Mutating a minibinder against a tetracycline repressor-like protein

The target is an actinomycete protein containing a tetracycline repressor-like C-terminal domain, and the sequence used here may be only one domain of it. Its site is built mostly from helices, with a few loop residues, and mixes hydrophobic side chains with polar and charged ones.

Target sequence: MHHYFGSKDKLFLAAIQAPADPGDFLPEVLAGGRDDLGRNVVRMLLRVWDGPMRPAALALVRSAVTNEWSARLLREFLVSQVLRRVVGTLDMPAREREIRGSLAASQLIGLVVGRYVLKLEPLVSASPDWLAATVGPNVQRYLTGPIELPEP

Starting minibinder, 80 residues: SERERLLKLINEDYEEVDEAIEKTKKKLKGSEADKQQIKEEITVAYFVARQKYREPIKAGLITKEDIVNIFSKLLKFVEN

In silico complex, binder last:
Amino acid sequence: MHHYFGSKDKLFLAAIQAPADPGDFLPEVLAGGRDDLGRNVVRMLLRVWDGPMRPAALALVRSAVTNEWSARLLREFLVSQVLRRVVGTLDMPAREREIRGSLAASQLIGLVVGRYVLKLEPLVSASPDWLAATVGPNVQRYLTGPIELPEP
Amino acid sequence: SERERLLKLINEDYEEVDEAIEKTKKKLKGSEADKQQIKEEITVAYFVARQKYREPIKAGLITKEDIVNIFSKLLKFVEN
Repeated sequence: MHHYFGSKDKLFLAAIQAPADPGDFLPEVLAGGRDDLGRNVVRMLLRVWDGPMRPAALALVRSAVTNEWSARLLREFLVSQVLRRVVGTLDMPAREREIRGSLAASQLIGLVVGRYVLKLEPLVSASPDWLAATVGPNVQRYLTGPIELPEP
Repeated sequence: SERERLLKLINEDYEEVDEAIEKTKKKLKGSEADKQQIKEEITVAYFVARQKYREPIKAGLITKEDIVNIFSKLLKFVEN
């Protein structure tokens, strides 16, 4: 029995009991290879937000909106621990991977805000499979499709 | 050892978070909403630390409990 279980803070307890490493889902995201990254990332995102991690995920979003320190911390989390691992499997220059990952992240953030924060009715009522199939191609384009890179 | 080096890094991360949350708390008035904000910042810090050290945890160099034990100290910022 862990000493930590004596703590009574429900939010902290929920956070430590949830899957703590998005990289544990990386094999699933990569399962269809390069061409399925967009759909699989959206599907994984929705699984997290529709599961026991939602309170912690909402805390991340609210904290980033409310103060600059939390926004920096969340950005470091997204860049170093989530996006870098997804785009790190792509054979392309590091600058390009960072740009593509950031564009993909912007799309995913918008989906999360629309569905779980703003609760836009068409997004709330949409099935996860439909969202993955519909939004996934947009994410896929940012990750592996045609874009024009900005000048250095 | 590698475990000792990693624990030192985790404690350095904790100290940075501790200082940041202390600054946040000084700006706040202690309302229930303010206390909730502090709880959310603690949760964010814990999740980020878990992700940062995920590979050492998988390798058995450190454990989830090492991170929990260090970062649960941040609960001092929430009134008991």

Every structure and outcome below reflects a computational view of the interface, and none is a laboratory measurement. Each step mutates the working design, the best binder so far. At the outset this is the starting sequence, which cannot be placed reliably on the target.

Step 1 makes E16Y in the binder's first helix and V44E in its second. Neither original residue has dependable contacts. For the binder in complex with the target, the pair is predicted to reduce affinity, and it is dropped. The placement stays uncertain, so contacts cannot explain the loss, although exchanging valine for a charged group would be costly wherever the side chain is buried.

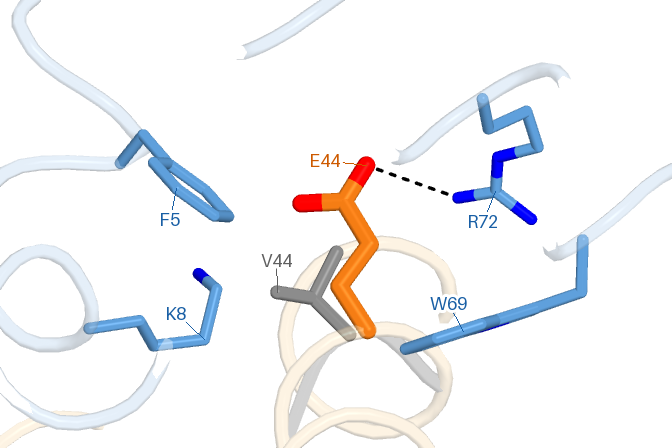
V44E near target F5, K8, W69 and R72, with the old binder laid onto the new pose, the old side chain gray, the new one orange and target residues blue. Here and below, any dashes link polar atoms that lie close in one sampled model; the text goes by what most predictions agree on, which may be fewer bonds.

Step 2 replaces two glutamates with no established partners, through E40Y in the second helix and E65L in the third. In the prediction, this mutant looks like a wash. Trading these charges for greasier side chains does not settle the binder on the target, and neither mutation is kept.

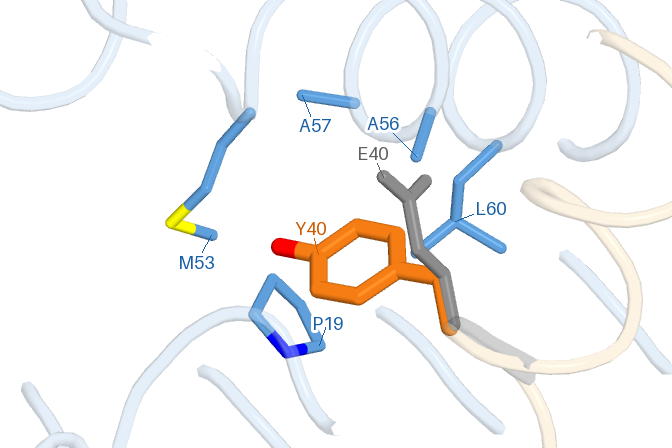
E40Y near target M53, A56 and L60, with the old binder laid onto the new pose.

Step 3 makes F47I in the second helix, exchanging an aromatic ring of unknown contacts for a branched aliphatic group. Its computed effect on binding, judged against the working design, is neutral. The complex is still poorly defined, and the phenylalanine stays.

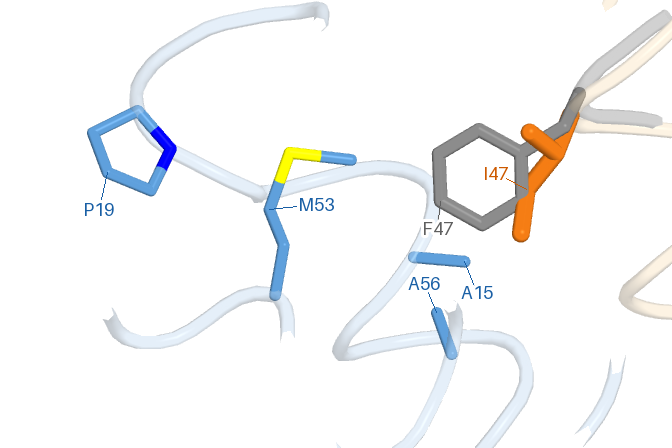
F47I with target A15, P19, M53 and A56.

Step 4 shrinks two neighbors, neither reliably located on the target, with F47V and V48G. The variant is predicted to be affinity-neutral and is set aside. Glycine tends to weaken helices and both mutations remove hydrophobic surface, but a binder without a settled position may have little to lose.

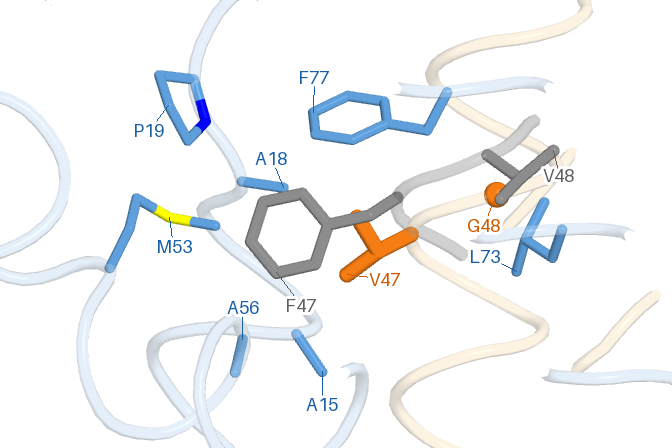
F47V and V48G with target P19, M53, L73 and F77.

Step 5 combines Q51M in the second helix with V68E in the third, again with no trustworthy contacts to start from. As modelled, the mutant looks no better and no worse. Its placement remains doubtful, and the starting sequence is still the working design.

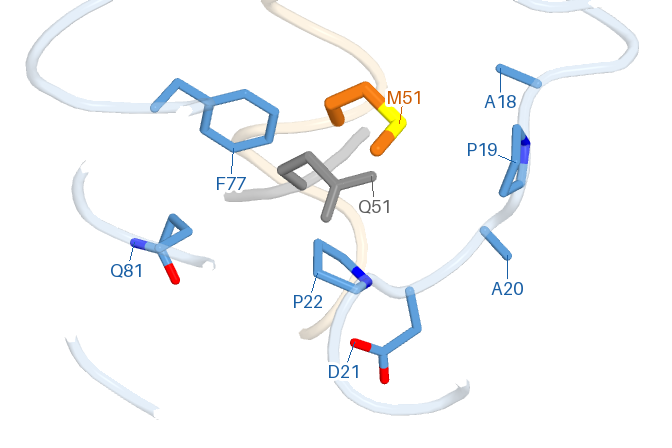
Q51M with target D21, P22, F77 and Q81.

Step 6 pairs A20E in the first helix with E40D in the second, where the old residues likewise have no assignable partners. The predicted effect on binding is an improvement, and both mutations are carried forward. The binder now takes a definite position. Its E20 lies against target W69, while its D40 touches target A59 and forms a salt bridge with target R62. Aspartate holds its charge closer to the backbone than glutamate does, which may suit the distance to this arginine, and the methylenes of E20 offer the tryptophan more surface than alanine could. Either mutation, or both, could be responsible.

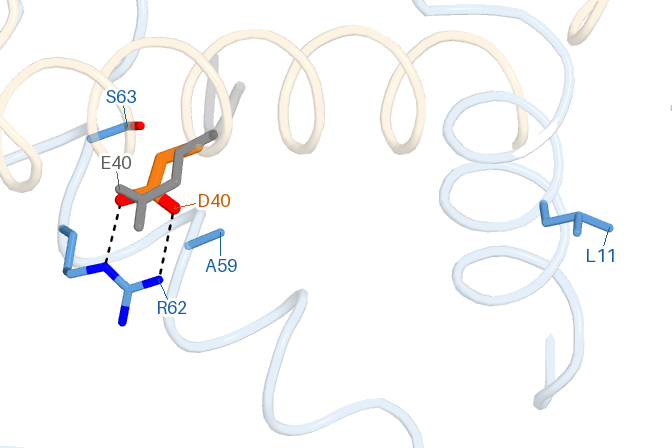
E40D with target L11, A59, R62 and S63.

Step 7 makes D40F and Y46L in the second helix. The aspartate pairs with target R62, and the tyrosine rests on target I16 and Q17. For the complex, this is computed to be an affinity-neutral change, and it is not adopted. The binder sits differently, with F40 against target M53, A56 and L60, and L46 against target F12. New hydrophobic packing may compensate for the missing salt bridge.

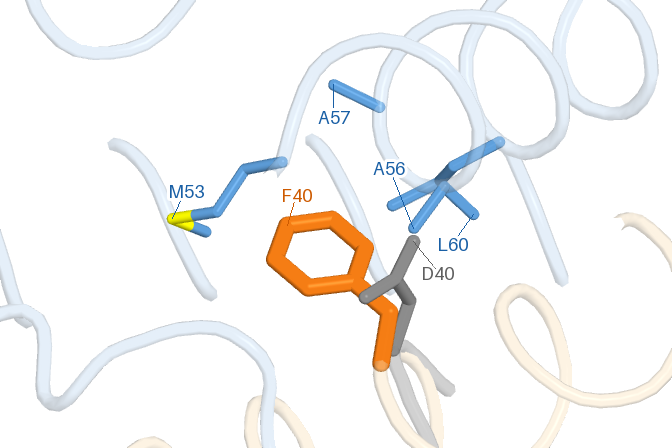
D40F near target M53, A56, A57 and L60, with the old binder laid onto the new pose.

Step 8 makes K39T in the second helix and L75I in the third. The lysine grazes target F12, and the leucine contacts target F5, D9 and L13. The predicted result looks like a draw, so the working design stands. T39 only brushes target K8 and F12, while I75 meets target F5 and F12. Contacts also appear elsewhere, including binder I42 with target F12, which shows that added contacts need not raise a design's rank.

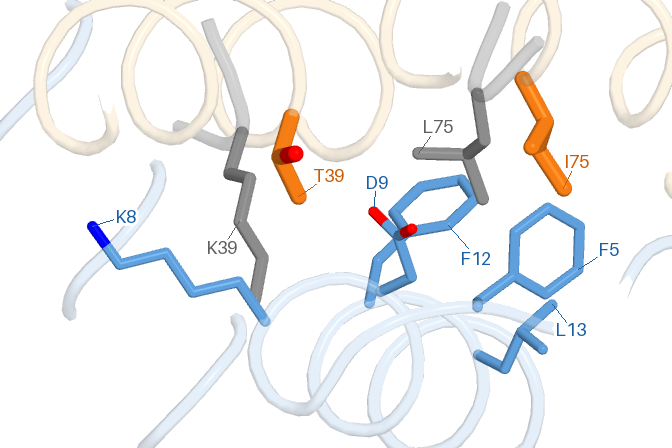
L75I and K39T with target F5, K8, D9, F12 and L13.

Step 9 alters the third helix with K64R and F77L. Binder K64 touches target Q17, whereas binder F77 has no persistent partner on the target. Against the working design, the expected effect on binding is neutral, and the pair is left behind. R64 forms a salt bridge with target D21 and a hydrogen bond to the backbone of target A18. However, binder R54 loses its own bridge to that aspartate, so one charge pair may simply replace another.

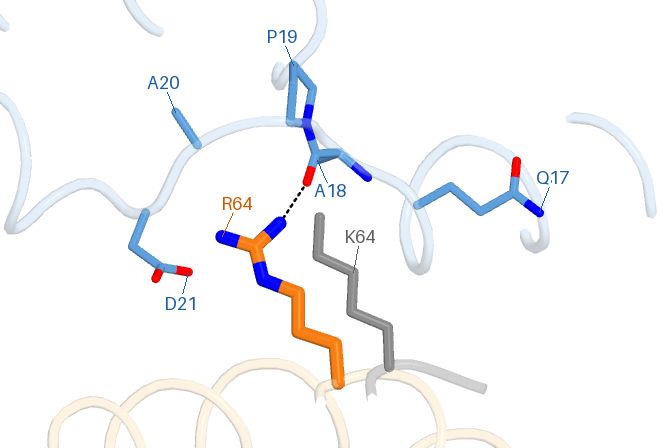
K64R with target Q17, A18 and D21.

Step 10 makes I42L, at a second-helix residue that just reaches target L13. This is modelled as an affinity-neutral change, and isoleucine is retained. The leucine settles on target F12, and binder Y46 gains a hydrogen bond to the backbone of target I16. Meanwhile binder T43 leaves target A56 and binder L75 leaves target L13, so gains and losses plausibly cancel.

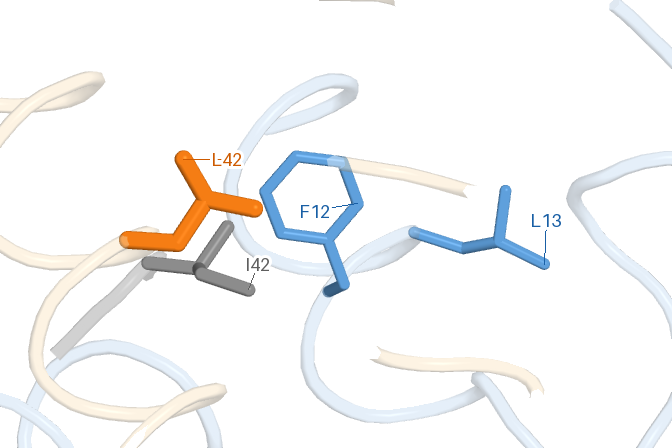
I42L with target F12 and L13.

Step 11 makes V44Y and R50S in the second helix. The valine nestles against target L60 and L73, and the arginine skims target Q17. In the prediction, this mutant looks like a setback, and it is discarded. The binder no longer has a reliable position. Tyrosine may be too large for the space between the leucines, although a cost from removing the arginine cannot be excluded.

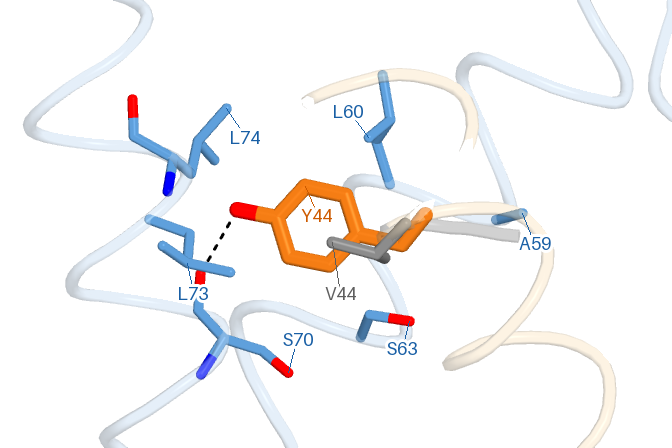
V44Y with target L60, S70, L73 and L74.

Step 12 makes A45L and Y46I in the same helix. The alanine lightly touches target W69, and the tyrosine lies on target I16 and Q17. The computed effect on binding is a reduction, so neither is kept. Again the placement becomes uncertain. Leucine at binder position 46 was tolerated alongside D40F, so loss of the ring is unlikely to be the whole explanation. Crowding at position 45 or the beta-branched shape of isoleucine may matter.

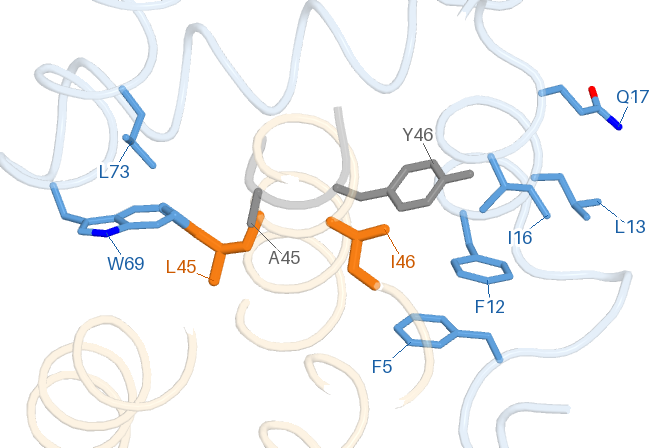
Y46I and A45L with target F12, I16, Q17 and W69.

Step 13 makes V17A, trimming a first-helix residue that presses on target W69. This is predicted to be a strongly affinity-enhancing change, and it joins the working design. The alanine still touches the tryptophan, but the binder shifts. Its E16 now hydrogen-bonds to target W69, its I42 reaches target F12, and its V44 adds target S70, while its Q51 and L75 part from target Q81 and L13, respectively. Here a single mutation earns the credit. The smaller side chain probably makes room for the bulky indole ring, and alanine's preference for helices may also help.

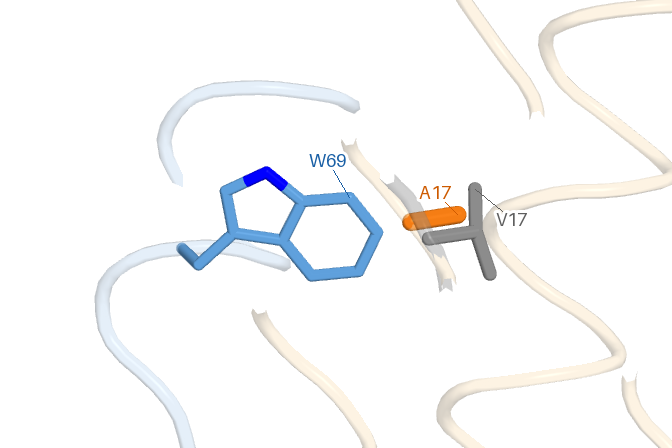
V17A with target W69.

Step 14 makes E20M and D40H. The glutamate lies on target W69, and the aspartate contacts target A59 and pairs with target R62. As modelled, the mutant looks like a long stride backward, and it is rejected. M20 still meets the tryptophan, but H40 sits against target L11, A56 and A59 with no salt bridge. The binder moves, and its E16 and E41 lose hydrogen bonds to target W69 and N67, respectively, although E16 finds target R72. Since step 7 gave up the same bridge without penalty, the wider disturbance may matter as much as the lost charge pair.

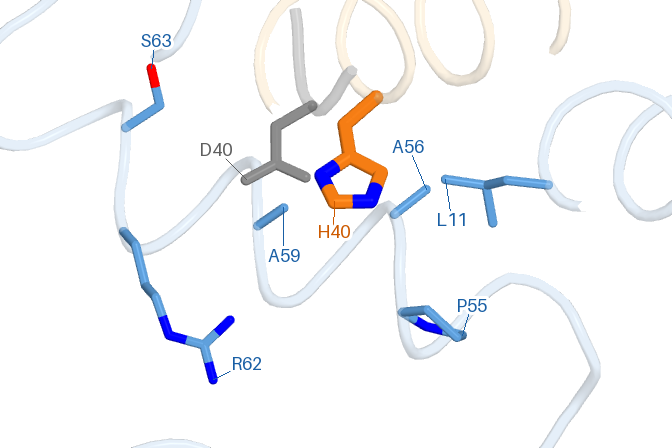
D40H with target L11, A56, A59 and R62.

Step 15 makes E41D and R54V in the second helix. The glutamate hydrogen-bonds to target N67. The arginine bonds to the backbone of target G23 and pairs with target D24, but lies near the like charge of target R85. The predicted effect on binding is neutral, and the working design is unchanged. In a shifted pose, D41 hydrogen-bonds to target S63 and N67, and V54 touches target D21. Relief of repulsion and the added hydrogen bond may offset the arginine's lost attractions.

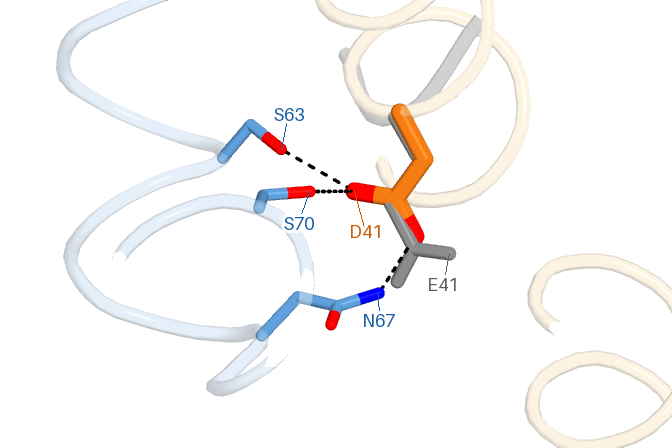
E41D with target S63, N67 and S70.

Step 16 combines V44Y with N69I in the third helix. The valine sits among target L60, S70 and L74, and the asparagine makes no lasting target contact. The variant is computed to be strongly affinity-reducing and is dropped. Y44 meets target L60, L73 and F77, but the binder is displaced, breaking the bridge from its D40 to target R62 and the hydrogen bond from its E16 to target W69. Tyrosine here has now fared badly with two different companions, which suggests a size limit without isolating it.

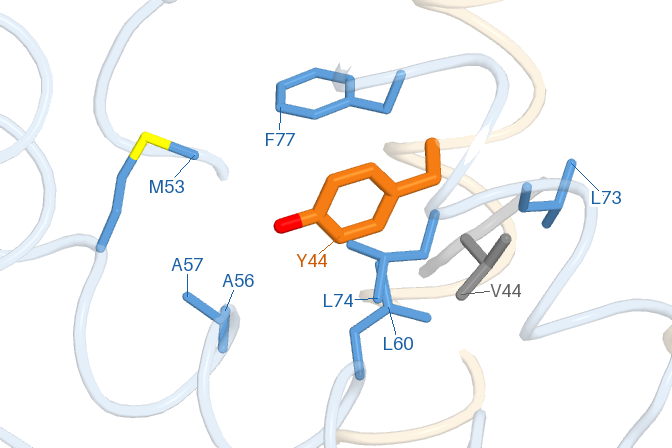
V44Y with target L60, L73, L74 and F77.

Step 17 makes E41Q and N69K. The glutamate hydrogen-bonds to target N67, and binder N69 has no regular target partner. In the prediction, this mutant looks like an improvement, and both mutations are kept. Q41 rests against target N67 without the hydrogen bond, and K69 makes no consistent contact, so the contacts do not explain the gain. Both mutations make the binder less negative, which might contribute.

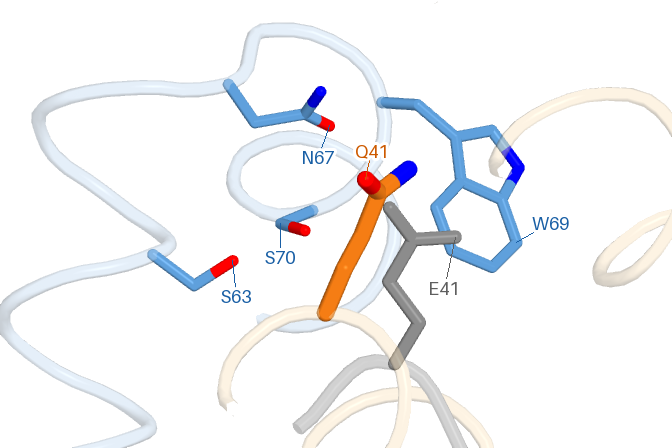
E41Q with target S63, N67, W69 and S70.

The best design of the series carries V17A, A20E, E40D, E41Q and N69K. It ranks far above the start in predicted binding, and its interface is modelled with confidence.

Final sequence: SERERLLKLINEDYEEADEEIEKTKKKLKGSEADKQQIKDQITVAYFVARQKYREPIKAGLITKEDIVKIFSKLLKFVEN

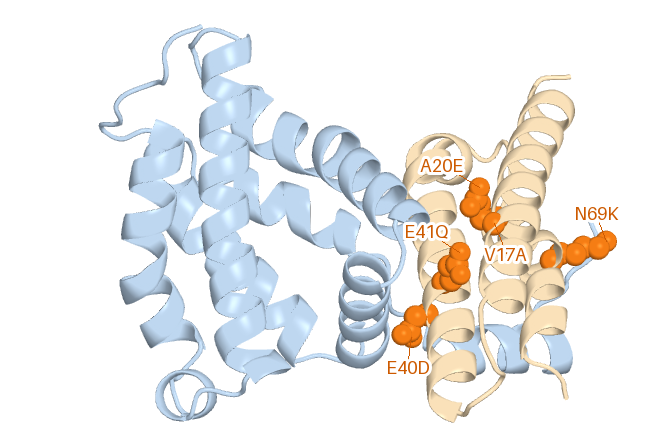
The whole final complex, with the target pale blue, the binder pale orange and side chains that differ from the start as orange spheres.

The predictions favor a binder whose second helix lays hydrophobic side chains across the site. Binder V44 fits among target L60, L73 and L74, binder F47 meets target P22, L60 and F77, and binder I42 and Y46 cover target F12 and I16. From the third helix, V68 and L75 extend this surface to target F5 and F12. Leucine and isoleucine appear interchangeable at binder positions 42 and 75.

Around that core, the clearest preference is for a small residue at binder position 17 against target W69, flanked by glutamates at 16 and 20. The favored design also has a short acid at 40 facing target R62 and glutamine at 41 beside target N67, although each arrived with a second mutation. The predictions disfavor variants with tyrosine or glutamate at 44, leucine at 45 together with isoleucine at 46, or methionine at 20 together with histidine at 40. Both of the largest predicted losses come with a shift that breaks the salt bridge to target R62 and the hydrogen bond to target W69, so side chains that let the binder keep both are preferred.